Student: The target is a glyoxalase from a Rhodospirillaceae bacterium: MIGFASVGVKNLDDAGKFYDELLSIIGVKLMWKNDRARMYGLEKDQGTLCLILPYDKENASPGNGSMVAILADSIEKVNALHKKSLEIGALNEGDPGERSDGFYASYIRDLDRNKICFYCRP

The starting antibody Fv, numbered sequentially along each chain, is: VH: EVQLVESGGGLVQPGGSLRLSCATSGFNFAEYFYSWVRQPPGKALEWLGFIIDFMGDITTEYSASVKGRFSISRDNSQSILYLQMNTLRAEDSATYYCARYKQFTNIIAYWGQGTSVTVSS VL: DIVMTQSPSSLAVSAGEKVTMSCKSSQSLYDKDLKMDLLAWYQQKPGQSPKLLIYWVSSRFSGVPDRFTGSGSGTDFTLTINGVQAEDLAVYYCKQDLNLHTFGGGTKLELK

This is the structural model for those sequences.
Amino acid sequence: MIGFASVGVKNLDDAGKFYDELLSIIGVKLMWKNDRARMYGLEKDQGTLCLILPYDKENASPGNGSMVAILADSIEKVNALHKKSLEIGALNEGDPGERSDGFYASYIRDLDRNKICFYCRP
Amino acid sequence: EVQLVESGGGLVQPGGSLRLSCATSGFNFAEYFYSWVRQPPGKALEWLGFIIDFMGDITTEYSASVKGRFSISRDNSQSILYLQMNTLRAEDSATYYCARYKQFTNIIAYWGQGTSVTVSS
Amino acid sequence: DIVMTQSPSSLAVSAGEKVTMSCKSSQSLYDKDLKMDLLAWYQQKPGQSPKLLIYWVSSRFSGVPDRFTGSGSGTDFTLTINGVQAEDLAVYYCKQDLNLHTFGGGTKLELK
């Protein structure tokens, strides 16, 4: 199964401030870092999201058709994640709402234009 | 289950060299970080160094007490961790442990059973 | 260099009693990026290798009984055993993880 997903960022400090504040809403914390990467996860779990500087030293770019979906445990948490992300600089890609029976989601682009989904199954 | 088993300990004269091995099983060796830690008889634990492999980017660090004399390496294909000990001294006599971190953390979580090294004077 | 000092060096208690032991660091163990103090506790029973008890000051590792609790911040940290049992006979080590790793000198727990 997937061990972790990575998203490319231009600046680890700026992206770190964004994701530190955002992911705290669902109790996700920075677990490990080095000069090139920041690994986030739940305290008792493996890291699941990695911010990374591109290895080729080119500017980070979002992958066409790529998306990372972040599971929240309630509609309220999806709404909070979406609202917070926009407050701290994300671009709106789709307001929170029911997308299909039992699937509630919202969409944003982070500071590096990576597509992020926040969702739950109420 | 997570297992680490050290080997290669023994009696060696001052100034000599010894290579310890740590065979691992029950997990994917390549996905983890490792340390060596020693304990002289009746004394406290002493961290010796670590080796980190993050997406092919290898980093090692050592305690001041062994830097320049000891080196840590790993063989991902065989799932073995190594400690090369050179210029051994009497104060290097100890039980040597290999240890695995919690994945993508700086937390040493799983330990081997240890192998004994005696540097005779 | 971060120096770790544990006290007392040894103590003896009766089964069922509450035990508290101290670990002090020569500088703050707070990591501003991880936003936590980087301190761990290990148990080493006679003739055995060490086992992780607690990491990040207060997080219990898998399988560790809830009678083991950790607390503290900055430079002062405490391991508490609420209702000591016979199998808790061991030496307990703290370890800082802020700048590489440094173990304390250990606290030996003996049962009366």
């Amino acid at each position: 199964m997937i061990g972790f997903a990575s998203v490319g960022v231009k600046n680890l400090d700026d992206a770190g401030k964004f994701y530190d504040e955002l992911l705290s809403i669902i109790g996700v914390k920075l677990m490990w870092k080095n000069d090139r990467a920041r690994m986030y996860g739940l305290e008792k779990d493996q890291g699941t999201l990695c911010l990374i500087l591109p290895y080729d030293k080119e500017n980070a770019s979002p992958g066409n058709g790529s998306m990372v979906a972040i599971l929240a445990d309630s509609i309220e948490k999806v709404n909070a994640l979406h609202k917070k992300s926009l407050e701290i600089g994300a671009l709106n890609e789709g307001d929170p709402g029911e997308r299909s029976d039992g699937f509630y989601a919202s969409y944003i682009r982070d500071l590096d234009r990576n597509k992020i989904c926040f969702y739950c199954r109420p | 289950e997570v297992q680490l088993v050290e080997s290669g300990g023994g009696l060696v004269q001052p100034g000599g060299s010894l290579r310890l091995s740590c065979a691992t099983s029950g997990f994917n060796f390549a996905e983890y970080f490792y340390s060596w830690v020693r304990q002289p008889p009746g004394k406290a634990l002493e961290w010796l160094g670590f080796i980190i492999d993050f997406m092919g980017d290898i980093t090692t660090e050592y305690s001041a007490s062994v830097k320049g004399r000891f080196s840590i390496s790993r063989d991902n294909s065989q799932s073995i961790l190594y400690l090369q000990m050179n210029t051994l001294r009497a104060e290097d006599s100890a039980t040597y442990y290999c240890a695995r971190y919690k994945q993508f953390t700086n937390i040493i979580a799983y330990w081997g059973q240890g192998t004994s090294v005696t540097v005779s004077s | 260099d971060i120096v770790m000092t544990q006290s007392p060096s040894s103590l003896a208690v009766s089964a069922g009693e509450k035990v508290t032991m101290s670990c002090k660091s020569s500088q703050s163990l707070y990591d501003k990026d991880l936003k936590m103090d980087l301190l761990a506790w290990y148990q080493q029973k006679p003739g055995q290798s060490p086992k992780l008890l607690i990491y990040w000051v207060s997080s219990r590792f898998s399988g560790v009984p809830d009678r083991f609790t950790g607390s503290g911040s900055g430079t002062d940290f405490t391991l508490t055993i609420n209702g000591v049992q016979a199998e808790d006979l061991a030496v307990y080590y703290c370890k800082q993880d802020l700048n590489l790793h440094t173990f304390g000198g250990g606290t030996k727990l003996e049962l009366k």

What does the site look like?

Tutor: The heavy chain covers a hydrophobic patch including target Phe4, Met31, Trp32 and Met39. The light chain meets target Leu30 and the charged Asp20, Lys33, Arg38 and Glu43. All structures and binding effects here are computed predictions, not measurements. Each variant is compared with the reference, the best design so far.

Student: Any binding penalty from leucine in place of heavy-chain Phe104?

Tutor: Yes, a predicted penalty. Phenylalanine rests against target Phe4 and Met39, while leucine keeps only Met39, suggesting that a flat ring spans this patch better.

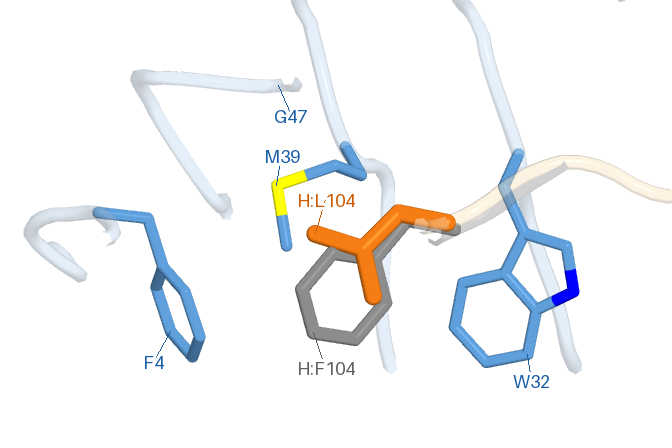
Leucine (orange) replaces heavy-chain Phe104 (gray) near target Phe4, Trp32 and Met39 (blue). Throughout, dashed lines are the polar contacts of just the one model drawn; the description keeps to bonds found in a majority of the models.

Student: Is methionine in place of heavy-chain Phe104, with phenylalanine in place of heavy-chain Asn106, favourable or unfavourable?

Tutor: Strongly unfavourable, as modelled. The pair removes the ring at 104 and enlarges a residue that only grazes target Trp32. No reliable arrangement emerges, and neither mutation can be blamed alone.

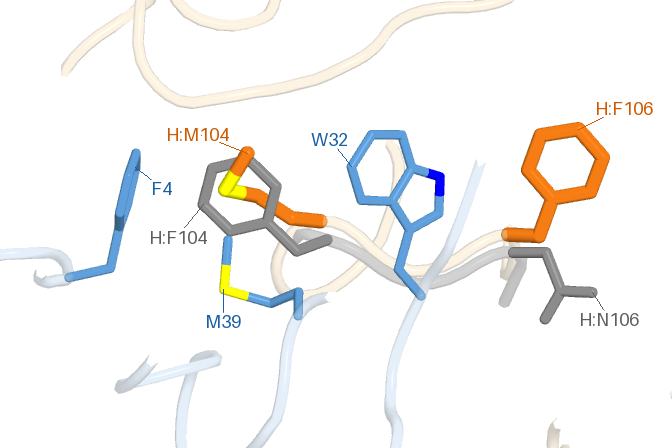
Methionine and phenylalanine replace heavy-chain Phe104 and Asn106 near target Phe4, Trp32 and Met39.

Student: With glutamate in place of light-chain Leu34, is binding tightened or loosened?

Tutor: Loosened, by the look of the prediction. Leucine touches target Leu30 and Lys33; glutamate keeps only Leu30. Light-chain Asp31 gains a salt bridge to target Lys33, apparently too little to offset placing a charge beside a hydrophobic surface.

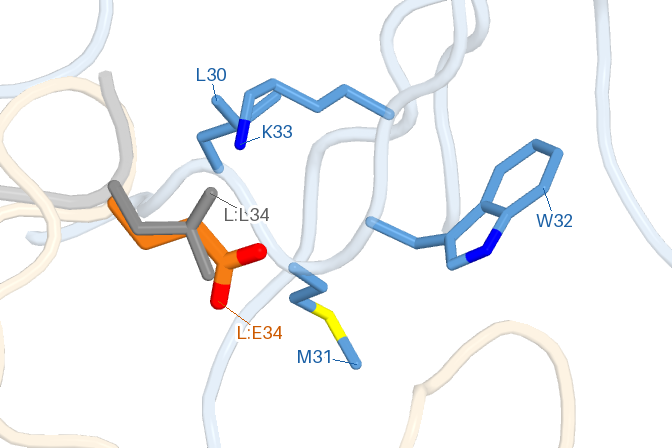
Glutamate replaces light-chain Leu34 near target Leu30 and Lys33.

Student: Tyrosine in place of heavy-chain Phe54 would impair recognition. True?

Tutor: True, predicted recognition suffers greatly. Phenylalanine nestles against target Trp32, Ala37 and Met39, whereas the variant cannot be placed with confidence. This nonpolar pocket may have no room or partner for a hydroxyl.

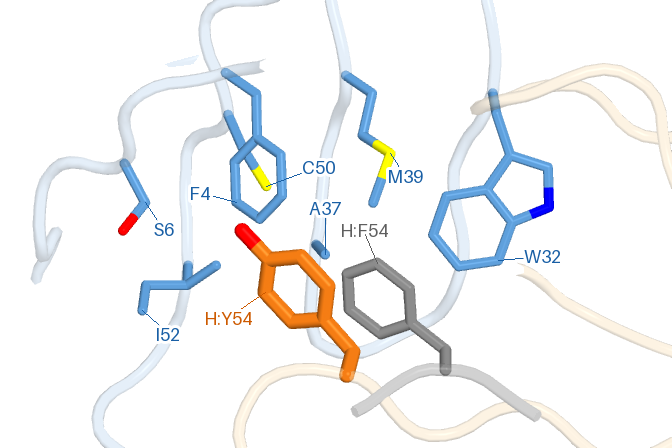
Tyrosine replaces heavy-chain Phe54 near target Trp32, Ala37 and Met39.

Student: Any penalty from phenylalanine in place of heavy-chain Asn106, plus tyrosine in place of light-chain Lys35?

Tutor: Yes, a large computed one, with the binding geometry uncertain. Tyrosine cannot reproduce the lysine's salt bridge to target Asp20. Phenylalanine at 106 is also suspect, being shared with an earlier poor variant, but neither effect is isolated.

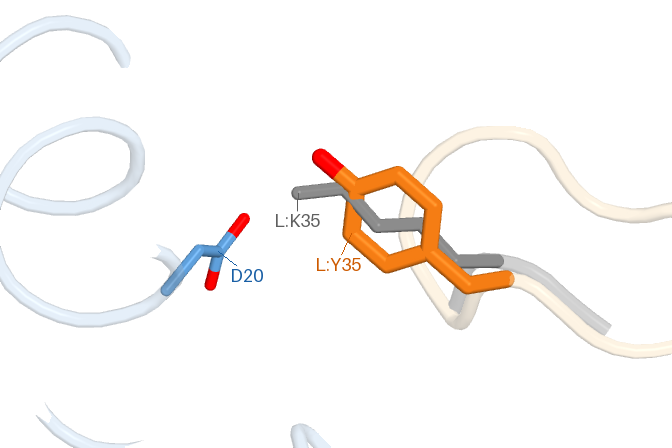
Tyrosine replaces light-chain Lys35 near target Asp20.

Student: Aspartate in place of heavy-chain Gln103, with phenylalanine in place of light-chain Leu34: favourable or unfavourable?

Tutor: Very unfavourable in the prediction. In the reference, the glutamine brushes target Met31 and the leucine meets target Leu30 and Lys33. The variant has no dependable structure, so contacts cannot explain the drop.

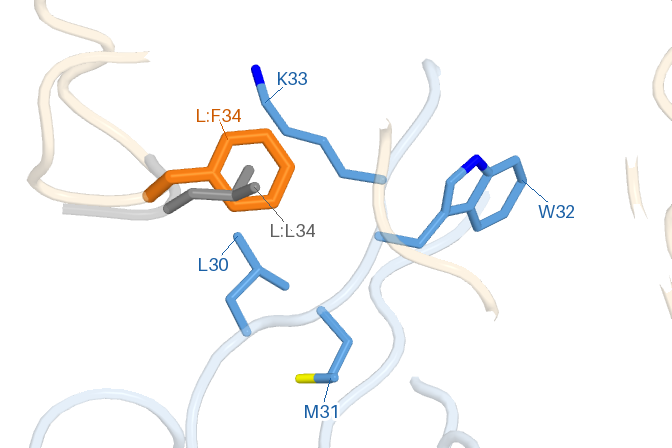
Phenylalanine replaces light-chain Leu34 near target Leu30 and Lys33.

Student: Does binding tighten or loosen with lysine in place of heavy-chain Phe54 and asparagine in place of light-chain Trp56?

Tutor: It is expected to loosen sharply, with no trustworthy fit. Two aromatics go, one from the pocket by target Trp32 and one from against target Glu43. Burying lysine's charge is plausibly costly, though either mutation could contribute.

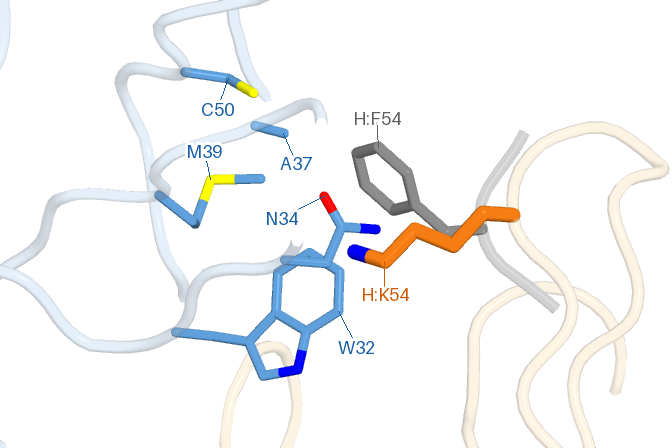
Lysine replaces heavy-chain Phe54, overlaid on the reference pose near target Trp32, Ala37 and Met39.

Student: Serine in place of heavy-chain Gln103 would impair recognition. True?

Tutor: Not true; modelled recognition stays about steady. A glancing touch on target Met31 gives way to contact with target Gln46, seemingly an even trade. Glutamine stays.

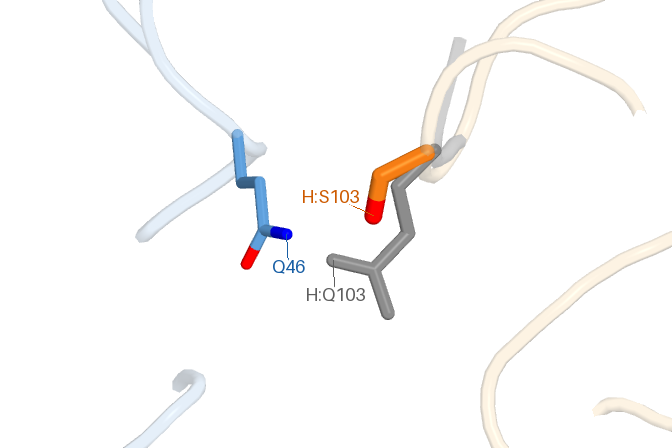
Serine replaces heavy-chain Gln103 near target Gln46.

Student: Any penalty from tyrosine in place of heavy-chain Phe104?

Tutor: None predicted, and no bonus either. Both rings lie against target Phe4 and Met39, and the hydroxyl adds no hydrogen bond to the target. The starting design remains the reference.

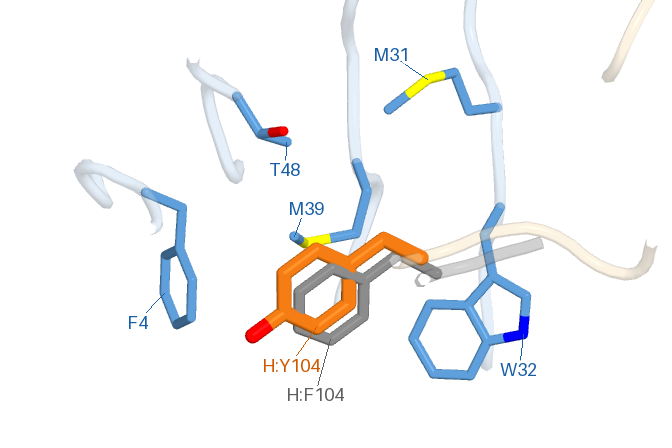
Tyrosine replaces heavy-chain Phe104 near target Phe4 and Met39.

Student: Is histidine in place of heavy-chain Phe104 favourable or unfavourable?

Tutor: Favourable, as computed, and this becomes the reference. Histidine retains target Phe4 and Met39 while touching Gly47 and hydrogen-bonding to its backbone. A compact ring with polar nitrogens seems suited to the boundary between hydrophobic patch and loop. Heavy-chain Lys102 and light-chain Arg60 also gain hydrogen bonds to that loop, at target Asp45 and Lys44 respectively.

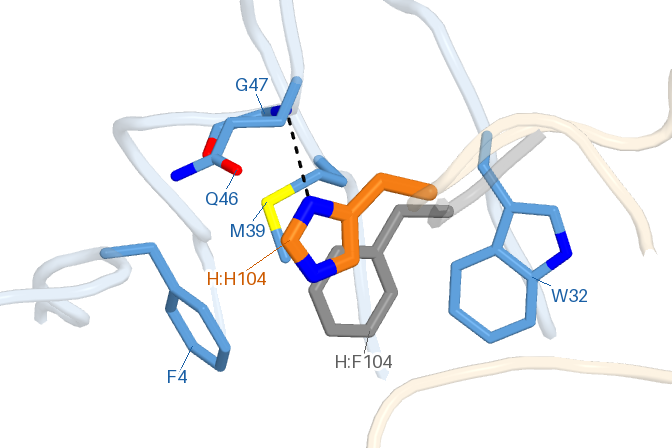
Histidine replaces heavy-chain Phe104 near target Phe4, Met39 and Gly47.

Student: With tyrosine in place of light-chain Leu34, is binding tightened or loosened?

Tutor: Tightened, the prediction suggests, and the mutation is kept. In the current reference, leucine reaches only target Leu30. Tyrosine lies along Leu30, Met31, Trp32 and Lys33 of that strand and hydrogen-bonds to the Lys33 backbone. That bond may matter, although the earlier phenylalanine variant carries a second mutation and so is no clean test of the hydroxyl.

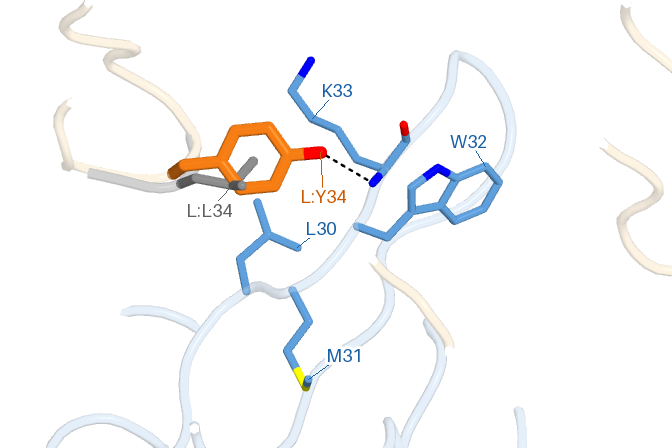
Tyrosine replaces light-chain Leu34 near target Leu30, Met31, Trp32 and Lys33.

Student: Arginine in place of both heavy-chain Lys102 and light-chain Met36 would impair recognition. True?

Tutor: Not true; predicted recognition improves, and both join the reference. Heavy-chain Arg102 preserves lysine's hydrogen bonds to the backbone of target Glu43 and Asp45. Where methionine skims target Lys29 and Leu30, light-chain Arg36 hydrogen-bonds to the Leu30 backbone. Heavy-chain Asp57 also gains a salt bridge to the target's own Arg36. This comparison alone cannot divide the credit.

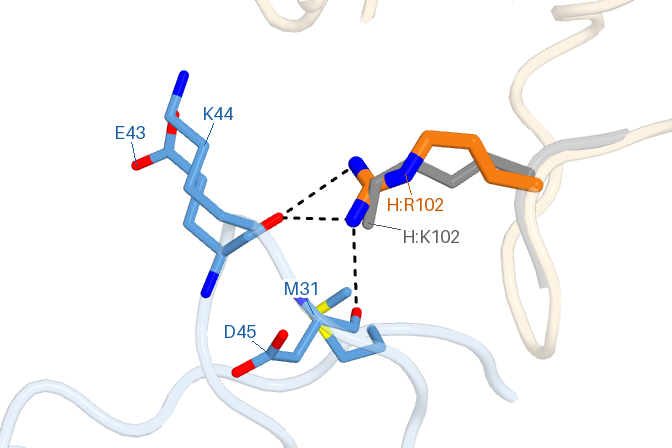
Arginine replaces heavy-chain Lys102 near target Glu43, Lys44 and Asp45.

Student: Any penalty from leucine in place of heavy-chain Phe54?

Tutor: Yes, modelled binding weakens. The ring now contacts target Phe4, Trp32, Ala37, Met39 and Cys50. Leucine keeps only Trp32 of these, though it reaches target Ile52 and its backbone bonds to target Arg36. Heavy-chain His104 also shifts from target Gly47 to Thr48. Hydrophobicity without the ring's shape appears insufficient.

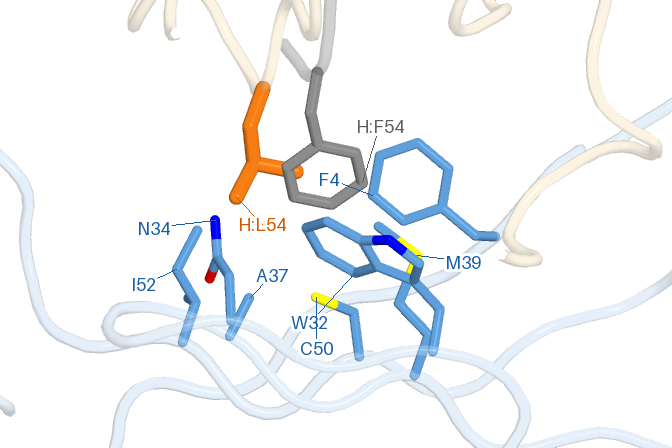
Leucine replaces heavy-chain Phe54 near target Phe4, Trp32, Met39 and Ile52.

Student: Is lysine in place of light-chain Arg36 favourable or unfavourable?

Tutor: Unfavourable, by prediction. The hydrogen bond to the target Leu30 backbone disappears, and lysine sits near the similarly charged target Lys29. Arginine's value probably lies in its reach and hydrogen-bond donors more than its charge.

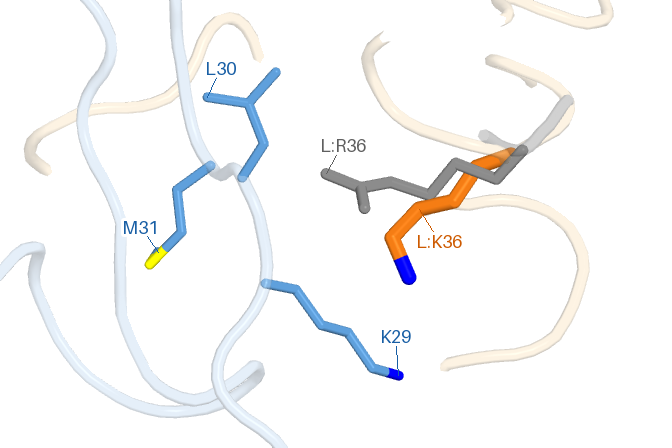
Lysine replaces light-chain Arg36 near target Lys29 and Leu30.

Student: Does valine in place of heavy-chain Phe33 tighten or loosen binding?

Tutor: It loosens computed binding. Phenylalanine leans on target Trp32, while valine finds no lasting contact. Heavy-chain Phe54 also loses target Phe4 and Met39, so the ring at 33 may help position it.

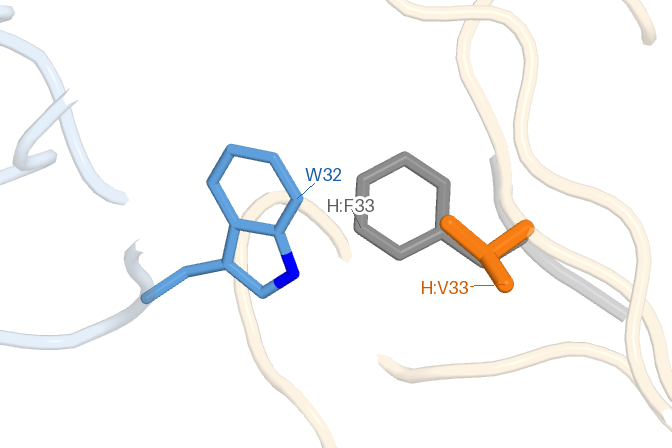
Valine replaces heavy-chain Phe33 near target Trp32.

Student: Serine in place of heavy-chain Asp57 would impair recognition. True?

Tutor: Not true; expected recognition is about unchanged, and aspartate stays. Serine gives up the salt bridge to target Arg36 without a steady replacement. Perhaps that bridge barely repays the cost of drawing its charges out of water.

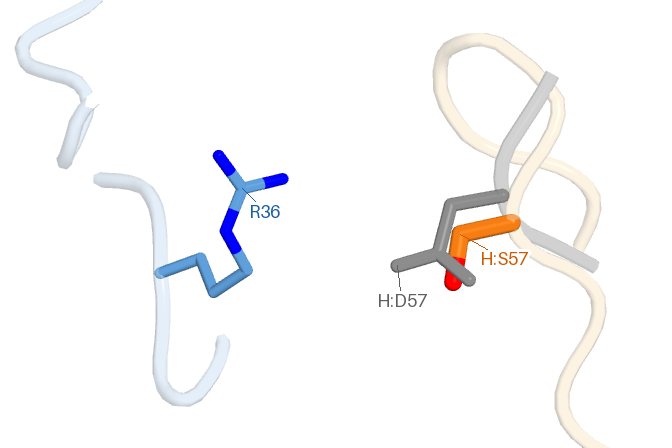
Serine replaces heavy-chain Asp57 near target Arg36.

Student: Which design is best overall?

Tutor: The one carrying heavy-chain Arg102 and His104 with light-chain Tyr34 and Arg36. Its predicted binding is far better than at the start, and its interface is confidently modelled: VH: EVQLVESGGGLVQPGGSLRLSCATSGFNFAEYFYSWVRQPPGKALEWLGFIIDFMGDITTEYSASVKGRFSISRDNSQSILYLQMNTLRAEDSATYYCARYRQHTNIIAYWGQGTSVTVSS VL: DIVMTQSPSSLAVSAGEKVTMSCKSSQSLYDKDYKRDLLAWYQQKPGQSPKLLIYWVSSRFSGVPDRFTGSGSGTDFTLTINGVQAEDLAVYYCKQDLNLHTFGGGTKLELK

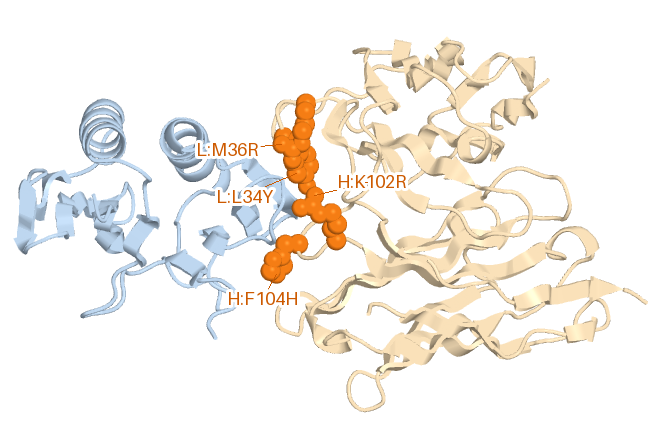
The final complex shows the target in pale blue, the binder in pale orange and the mutated side chains as orange spheres.

Student: What does this target want from a binder?

Tutor: The predictions favour phenylalanines at heavy-chain 33 and 54 against the hydrophobic patch around target Trp32. Around them, they favour side chains that hydrogen-bond to the target backbone: histidine at heavy-chain 104 and tyrosine at light-chain 34, both of which also supply ring packing, and arginine at light-chain 36. Heavy-chain Arg102 bonds to backbone too, though its advantage over lysine is not isolated. Light-chain Asp33 and Lys35 retain their salt bridges, while heavy-chain 57 and 103 each tolerate serine.

They argue against swapping the heavy-chain rings at 33, 54 or 104 for aliphatic side chains, adding a hydroxyl at heavy-chain 54, or placing glutamate at light-chain 34 or lysine at light-chain 36.